How can a small helical protein grip a surface that mixes charged side chains, exposed loop backbone and scattered nonpolar patches? This site on rhamnulose-1-phosphate aldolase from Sodalis poses that problem for a 92-residue minibinder, which must compensate the polar groups it covers for the water they lose.

Target sequence: MQSLLSSWFVQGMVKATSDMWLKGWDERNGGNVSLRLTPEDVAPYRAEFNPQPRSETLSAPVPALAGSYFLVTGSGKFFRNVQLSPADSLTLLQLNEDGTGYRILWGLIAGGLPTSELATHLQSHAVRKQVTGGGDRVIMHCHATNLIALSYVLELDTARFTRELWEGSTECLVVFPDGVGIIPWMVPGTDGIGAATSEKMHAHSLVLWPFHGIFASGPSLDDAFGLIDTAEKSAEVMVKVRSMGGKKQTISRAELVALGERFGVTPMAAALDVESR

Starting binder: SDEEEDRRVRRLLRRRGQGRLMRRAYRRFRRRYERQYAPLSRYGDPPSVRNSEFIYYAVRYLRHFARKYAPLTRDEIQAIARYFNRLYNREQ

A model of the two together, with the target as the first chain:
Amino acid sequence: MQSLLSSWFVQGMVKATSDMWLKGWDERNGGNVSLRLTPEDVAPYRAEFNPQPRSETLSAPVPALAGSYFLVTGSGKFFRNVQLSPADSLTLLQLNEDGTGYRILWGLIAGGLPTSELATHLQSHAVRKQVTGGGDRVIMHCHATNLIALSYVLELDTARFTRELWEGSTECLVVFPDGVGIIPWMVPGTDGIGAATSEKMHAHSLVLWPFHGIFASGPSLDDAFGLIDTAEKSAEVMVKVRSMGGKKQTISRAELVALGERFGVTPMAAALDVESR
Amino acid sequence: SDEEEDRRVRRLLRRRGQGRLMRRAYRRFRRRYERQYAPLSRYGDPPSVRNSEFIYYAVRYLRHFARKYAPLTRDEIQAIARYFNRLYNREQ
Repeated sequence: MQSLLSSWFVQGMVKATSDMWLKGWDERNGGNVSLRLTPEDVAPYRAEFNPQPRSETLSAPVPALAGSYFLVTGSGKFFRNVQLSPADSLTLLQLNEDGTGYRILWGLIAGGLPTSELATHLQSHAVRKQVTGGGDRVIMHCHATNLIALSYVLELDTARFTRELWEGSTECLVVFPDGVGIIPWMVPGTDGIGAATSEKMHAHSLVLWPFHGIFASGPSLDDAFGLIDTAEKSAEVMVKVRSMGGKKQTISRAELVALGERFGVTPMAAALDVESR
Repeated sequence: SDEEEDRRVRRLLRRRGQGRLMRRAYRRFRRRYERQYAPLSRYGDPPSVRNSEFIYYAVRYLRHFARKYAPLTRDEIQAIARYFNRLYNREQ
């Protein structure tokens, strides 16, 4: 009988949070991750569920996710410490039948609540599940330094920001052809920022919170991490380029189109239509 | 159910005369998936993770395919992507 601690999803979350911290994206208790699980994923571990789980109410109900299971990082937990006690830092929760609340089935052994961004996570999961045919099941948030830095200097416009990142590294267009959605600066941990973020998630697997960080949606922890890692690498290159006096050459519109054709992806048209700078 | 969705997809493709086109699209996507995307998956990942990754890349491929060859709605793309995943799993 395998323990829940040794499950692929707990071990995956331990690795993802550790790697995110090592990348320098998640200072202190910064960042949060959620993973949607199937009944088959959790079935081997039902004996470890709390027999009297705590119940909590959602201020923003998510009926589309009724009954769904999630592994989520806990509020106030440091990513650098998740590996030391995953059962303290993580929680397995299940939404109730109408999506108005949830039960904490496992984890958060010292008490506490899931991430303060839970509303953003759940609303984004509902949107991404819908638009990807069930493919996307991870929402990942962190404070990636160079993406934040660019939000102080680039126009806060989806097309412009996306074009800049596509030009910063050849891989970017193939990895995130749908671009990066931008929302206005908003107070985190609210239903409002959750609604704004999930609205952008209809079209984008990456959503930037200016001056704060990035949200990614992917079909796995590795893919969501890879989205952030790739976008952040390009942002770092572009910060360096701008610090060196700016571009003297770049990847052209025609070359971006050729990349999309070569790899069978359709780049976001609005980002192709803006001028390179 | 999965079976009902697959029957609906097959019916749709028959009505439009697109059965042959879509079998070719599946084979082309499968080759791309096996060469380009499957190696990105971590060895030993469970079926639920592999299915999610497959569906994600299939949707991206079908959106590109629809732009170039035959219009498909968002719902059709998603249903076909899930159908491709079930075909792939049966072949494994």

Every structure and outcome here comes from computational prediction, and nothing has been measured in a laboratory. Substitutions are always in the binder, and each variant is built from, and compared with, the best design so far.

## Position 64

What does isoleucine in place of His64, in helix 3, do?

Result: The calculation disfavors it. Histidine lies against target Gly264 and Val265 and hydrogen-bonds to Thr266, whereas isoleucine, with no polar group, keeps only the Val265 contact. Binder Tyr57 and Arg60 also lose hydrogen bonds, and binder Arg67 leaves target Thr266, suggesting a disturbance along the helix. His64 stays.

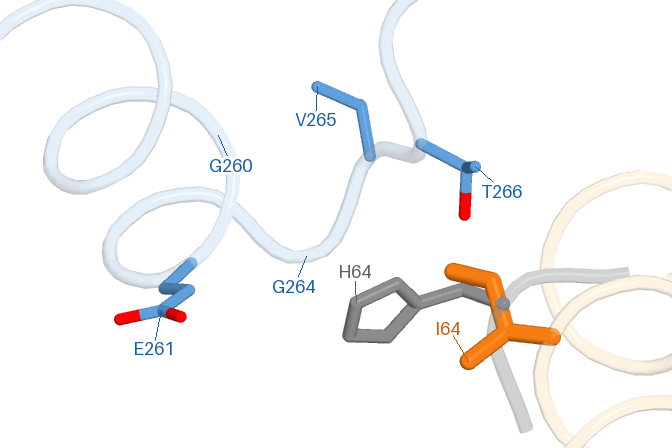
Isoleucine (orange) in place of His64 (gray), with target Gly264, Val265 and Thr266 among the residues in blue. Each close-up shows one of several predicted models, with close polar atoms joined by dashes; the text goes by what most predictions agree on, which may be fewer bonds.

## Positions 48 and 60

What happens with glutamine in place of Ser48 and methionine in place of Arg60, both in helix 3?

Result: The pair is predicted to weaken binding greatly and is discarded. Ser48 normally hydrogen-bonds to target Asp41 and Arg137, while Arg60 bonds to the backbone of target Val174 and rests on Pro177. The variant cannot be placed reliably on the target. Glutamine may be too long, and methionine cannot donate arginine's hydrogen bond, but their effects cannot be separated.

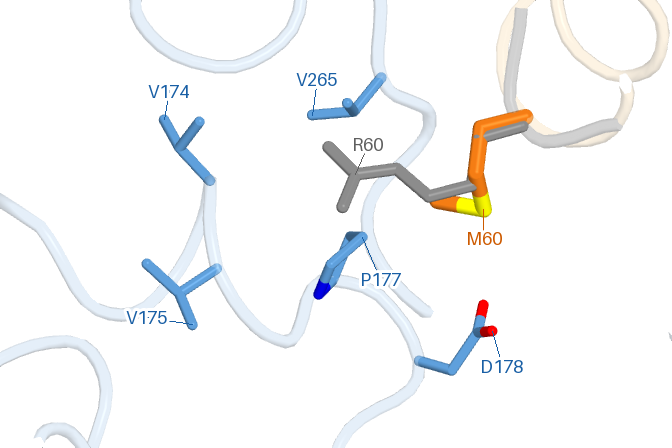
Methionine in place of Arg60, overlaid on the earlier design's pose near target Val174, Pro177 and Asp178.

## Position 56

How does asparagine in place of Tyr56, in helix 3, fare?

Result: It is predicted to be deleterious, so tyrosine remains. Asparagine still touches target Pro219 and adds a hydrogen bond to Asp136, but this may not make up for losing a broad aromatic ring against proline. Elsewhere, binder Arg60 gains contact with target Val265, while binder Asp45 approaches target Asp222, a possible repulsion.

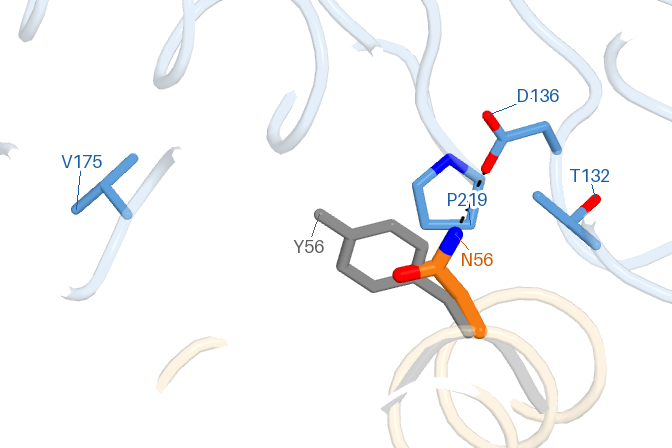
Asparagine in place of Tyr56, with target Thr132, Asp136, Val175 and Pro219.

## Position 46

What is the effect of histidine in place of Pro46, in the loop before helix 3?

Result: This substitution is favored by the calculation and carried forward. Proline simply rests against target Trp8, whereas histidine keeps that contact and adds a hydrogen bond to it. Binder Tyr43 also comes to touch target Gly12. A polar aromatic ring may suit the tryptophan, or removing proline may let the loop settle differently.

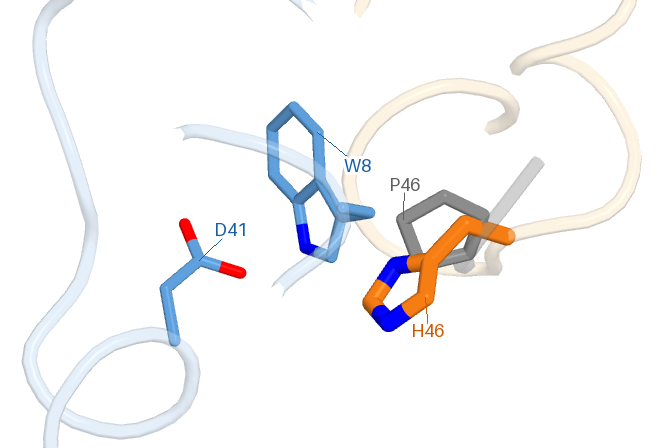
Histidine in place of Pro46, beside target Trp8 and Asp41.

## Position 78

What about valine in place of Gln78, in helix 4?

Result: Binding is predicted to weaken, and the variant is set aside. Both side chains touch target Gly133, but only glutamine hydrogen-bonds to the backbone of target Gln130. The cost could come from that lost bond or from valine's branched shape, which helices accommodate poorly.

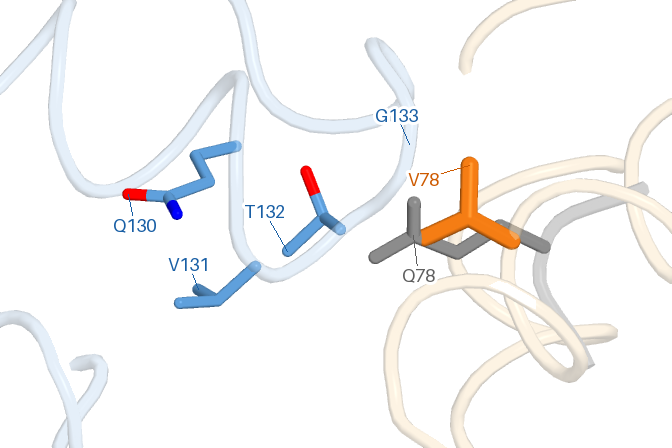
Valine in place of Gln78, with target Gln130 through Gly133.

## Position 53

What follows from arginine in place of Glu53, in helix 3?

Result: Arginine is predicted to strengthen binding and joins the best design so far. Glutamate hydrogen-bonds to target Ser220 but holds its negative charge near Asp223. Arginine gives up that bond, stays against target Pro219 and Ser220, and forms a salt bridge with Asp223. Turning repulsion into attraction is the likely benefit. Binder Gln36 and Tyr56 also gain contact with target Phe263 and Thr132, respectively, although binder Arg32 now sits near the similarly charged target Arg262.

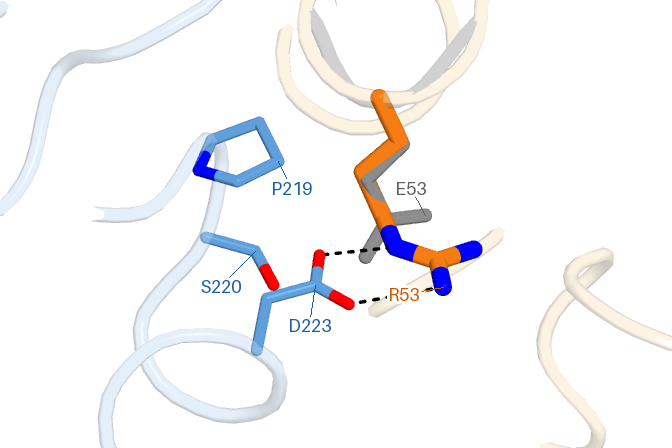
Arginine in place of Glu53, with target Pro219, Ser220 and Asp223.

## Positions 53 and 78

How does the design respond to proline in place of Arg53 together with histidine in place of Gln78?

Result: The combination is disfavored by the calculation, and neither substitution is kept. Proline touches only target Pro219, losing the salt bridge, and may distort helix 3. Histidine trades the bond to target Gln130 for bonds to the backbone of Val131 and Gly133. Binder His46 also loses its hydrogen bond to target Trp8. Proline is a plausible cause, though it is not tested alone.

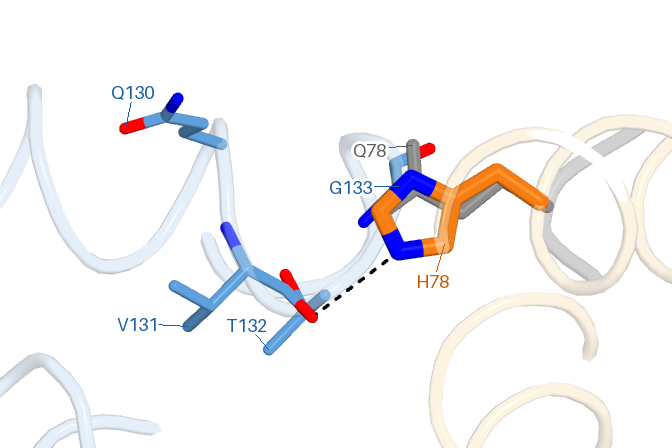
Histidine in place of Gln78, with target Gln130, Val131, Thr132 and Gly133.

## Positions 52 and 56

What does glutamine in place of both Ser52 and Tyr56, a turn apart in helix 3, do?

Result: The pair is predicted to be strongly deleterious and is dropped. Beforehand, Ser52 hydrogen-bonds to target Arg137 and touches Pro219, while Tyr56 covers target Thr132, Asp136 and Pro219. Afterward, no dependable bound arrangement emerges. Crowding at position 52 and loss of the ring at 56 could both contribute.

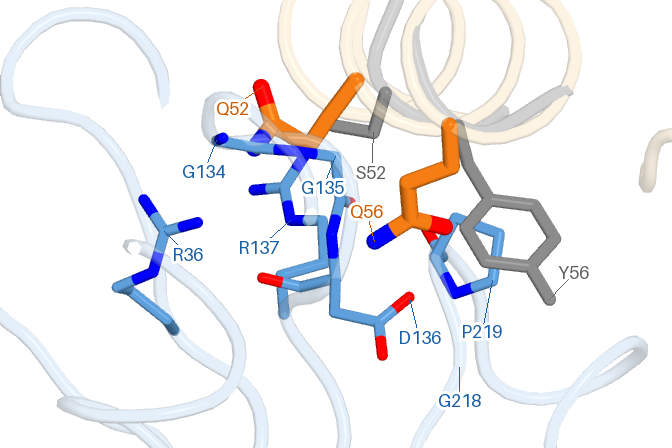
Glutamine in place of Ser52 and Tyr56, overlaid on the earlier design's pose near target Asp136, Arg137 and Pro219.

## Position 51

What comes of aspartate in place of Asn51, in helix 3?

Result: The predicted effect is neutral, and Asn51 stays. Neither side chain makes lasting contact with the target, which probably explains why the added charge matters little. Binder Arg53 loses its close packing against target Asp223 without evident cost.

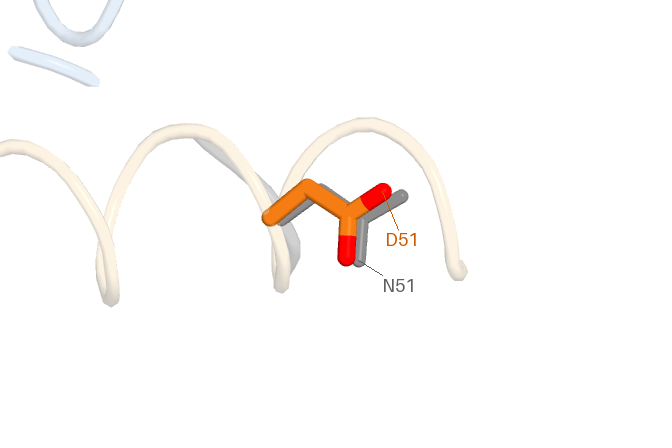
Aspartate in place of Asn51, with no target residue near enough to be drawn.

## Position 78 again

With Arg53 now in the binder, how does valine in place of Gln78 fare?

Result: The calculation again disfavors it, so glutamine stays. Valine still touches target Gly133 and cannot bond to the Gln130 backbone. Binder Ser52 gains contact with target Gly135, while binder Tyr56 loses target Thr132. The repeated outcome suggests that valine suits this position poorly with either charge at position 53.

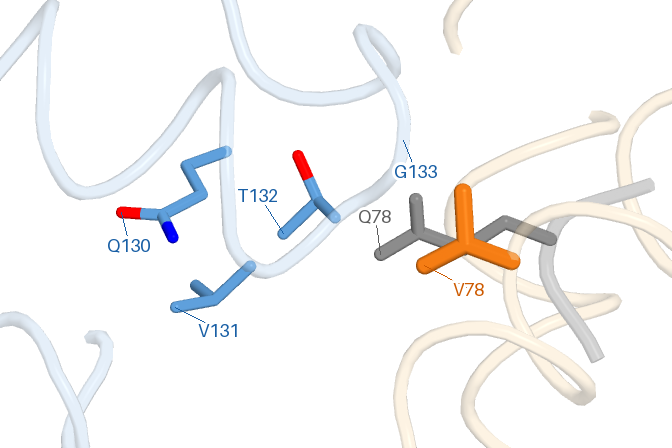
Valine in place of Gln78, alongside target Gln130 through Gly133.

## Positions 32 and 78

What happens with leucine in place of Arg32, in helix 2, and alanine in place of Gln78?

Result: Together they are predicted to be beneficial, and both are carried forward. Leucine loses arginine's hydrogen bond to the backbone of target Phe263 but still lies against that residue, and it removes a positive charge near target Arg262. Alanine only grazes target Gly133, and binder Tyr61 gains contact with target Gly264.

Reduced repulsion and alanine's preference for helices may both help, but neither substitution is isolated. The bond to target Gln130 is dispensable in this combination, so its loss may not fully explain valine's outcome.

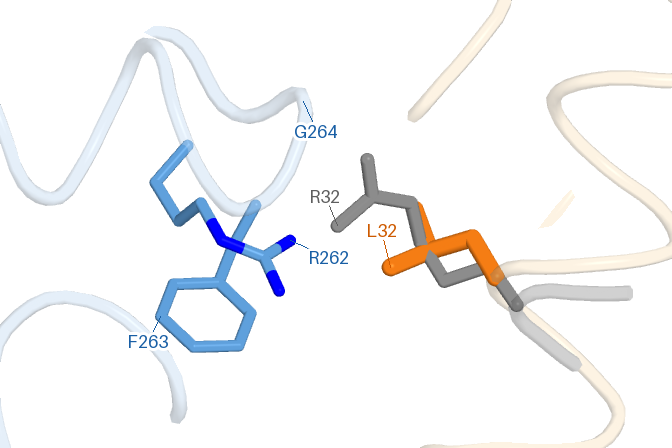
Leucine in place of Arg32, with target Arg262, Phe263 and Gly264.

## Positions 46 and 61

What is the effect of tyrosine in place of His46, in the loop, with alanine in place of Tyr61, in helix 3?

Result: Predicted binding is about unchanged, and neither is adopted. Tyrosine rests on target Trp8 as histidine does, histidine's hydrogen bond being already absent from the best design so far. Alanine scarcely reaches target Gly264, which Tyr61 lies against, and binder Gln36 loses contact with target Phe263. Both substitutions may be tolerated, or their effects may cancel.

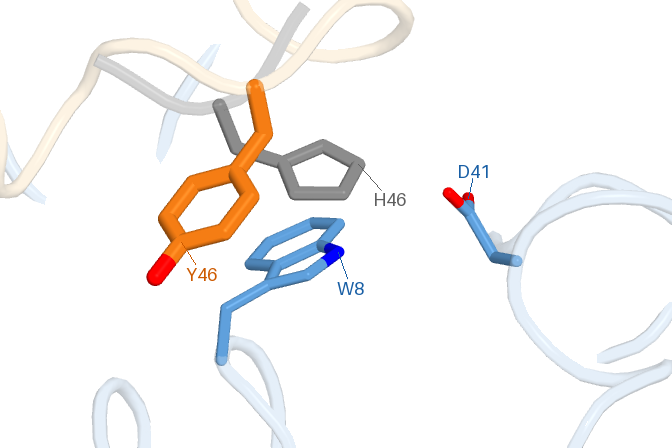
Tyrosine in place of His46, near target Trp8 and Asp41.

## Position 52

What does alanine in place of Ser52, in helix 3, do?

Result: It is predicted to be neutral, and serine is retained. Alanine stays against target Arg137 but loses the hydrogen bond to it and the contact with Pro219. Small size may matter more here than the hydroxyl, which would also fit the earlier outcome of the glutamine pair.

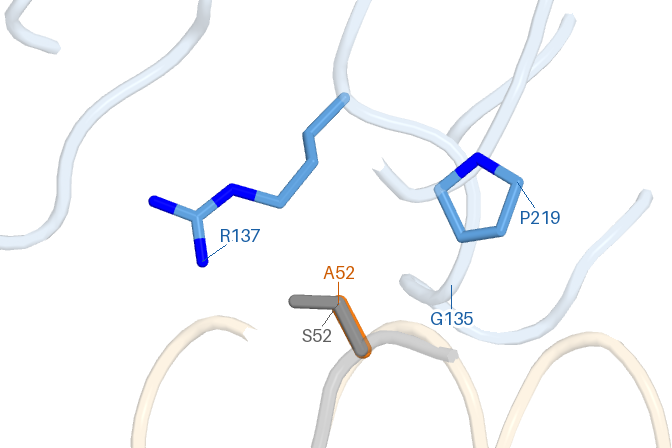
Alanine in place of Ser52, with target Gly135, Arg137 and Pro219.

## Position 42

How does serine in place of Arg42, in the loop before helix 3, fare?

Result: The calculation has no clear preference, so Arg42 stays. Arginine has no consistent target partner, and serine only brushes target Asp222. Binder Arg35 moves away from target Arg262 and binder Tyr61 leaves target Gly264, with little net effect.

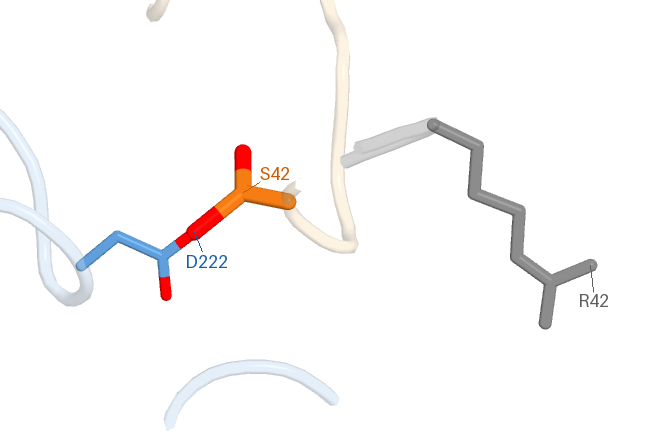
Serine in place of Arg42 near target Asp222, with the earlier binder overlaid on the new pose.

## The best design overall

The best design carries leucine in place of Arg32, histidine in place of Pro46, arginine in place of Glu53 and alanine in place of Gln78. The calculation strongly favors it over the start and predicts its interface with confidence.

Final binder: SDEEEDRRVRRLLRRRGQGRLMRRAYRRFRRLYERQYAPLSRYGDHPSVRNSRFIYYAVRYLRHFARKYAPLTRDEIAAIARYFNRLYNREQ

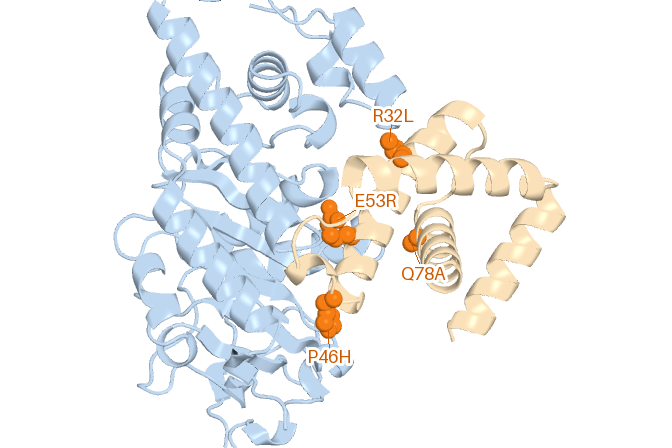
The whole final complex, with the target pale blue, the binder pale orange and side chains that differ from the start as orange spheres.

## What does this target want from a binder?

The predictions favor an interface carried by helix 3, with positive side chains facing the target's acids. Binder Arg53, Arg63 and Lys68 pair with target Asp223, Asp178 and Glu261, respectively, though only position 53 is varied. They also favor aromatic Tyr56 against target Pro219 and hydrogen-bonding His64 beside target Thr266. Binder Ser48 and Arg60 appear important, but are tested only together, and position 52 accepts a small residue with or without a hydroxyl.

Around that helix, the favored design offers an aromatic ring at position 46 to target Trp8, and combines nonpolar Leu32 against target Phe263 with a small Ala78. Binder positions 42 and 51 seem to matter little.

The predictions argue against a negative charge facing target Asp223, isoleucine at binder position 64, asparagine at 56 and valine at 78. Paired substitutions add more tentative warnings against proline within helix 3 and longer side chains at 48 and 52. An added hydrogen bond does not by itself ensure stronger predicted binding, since charge and shape must also suit the site.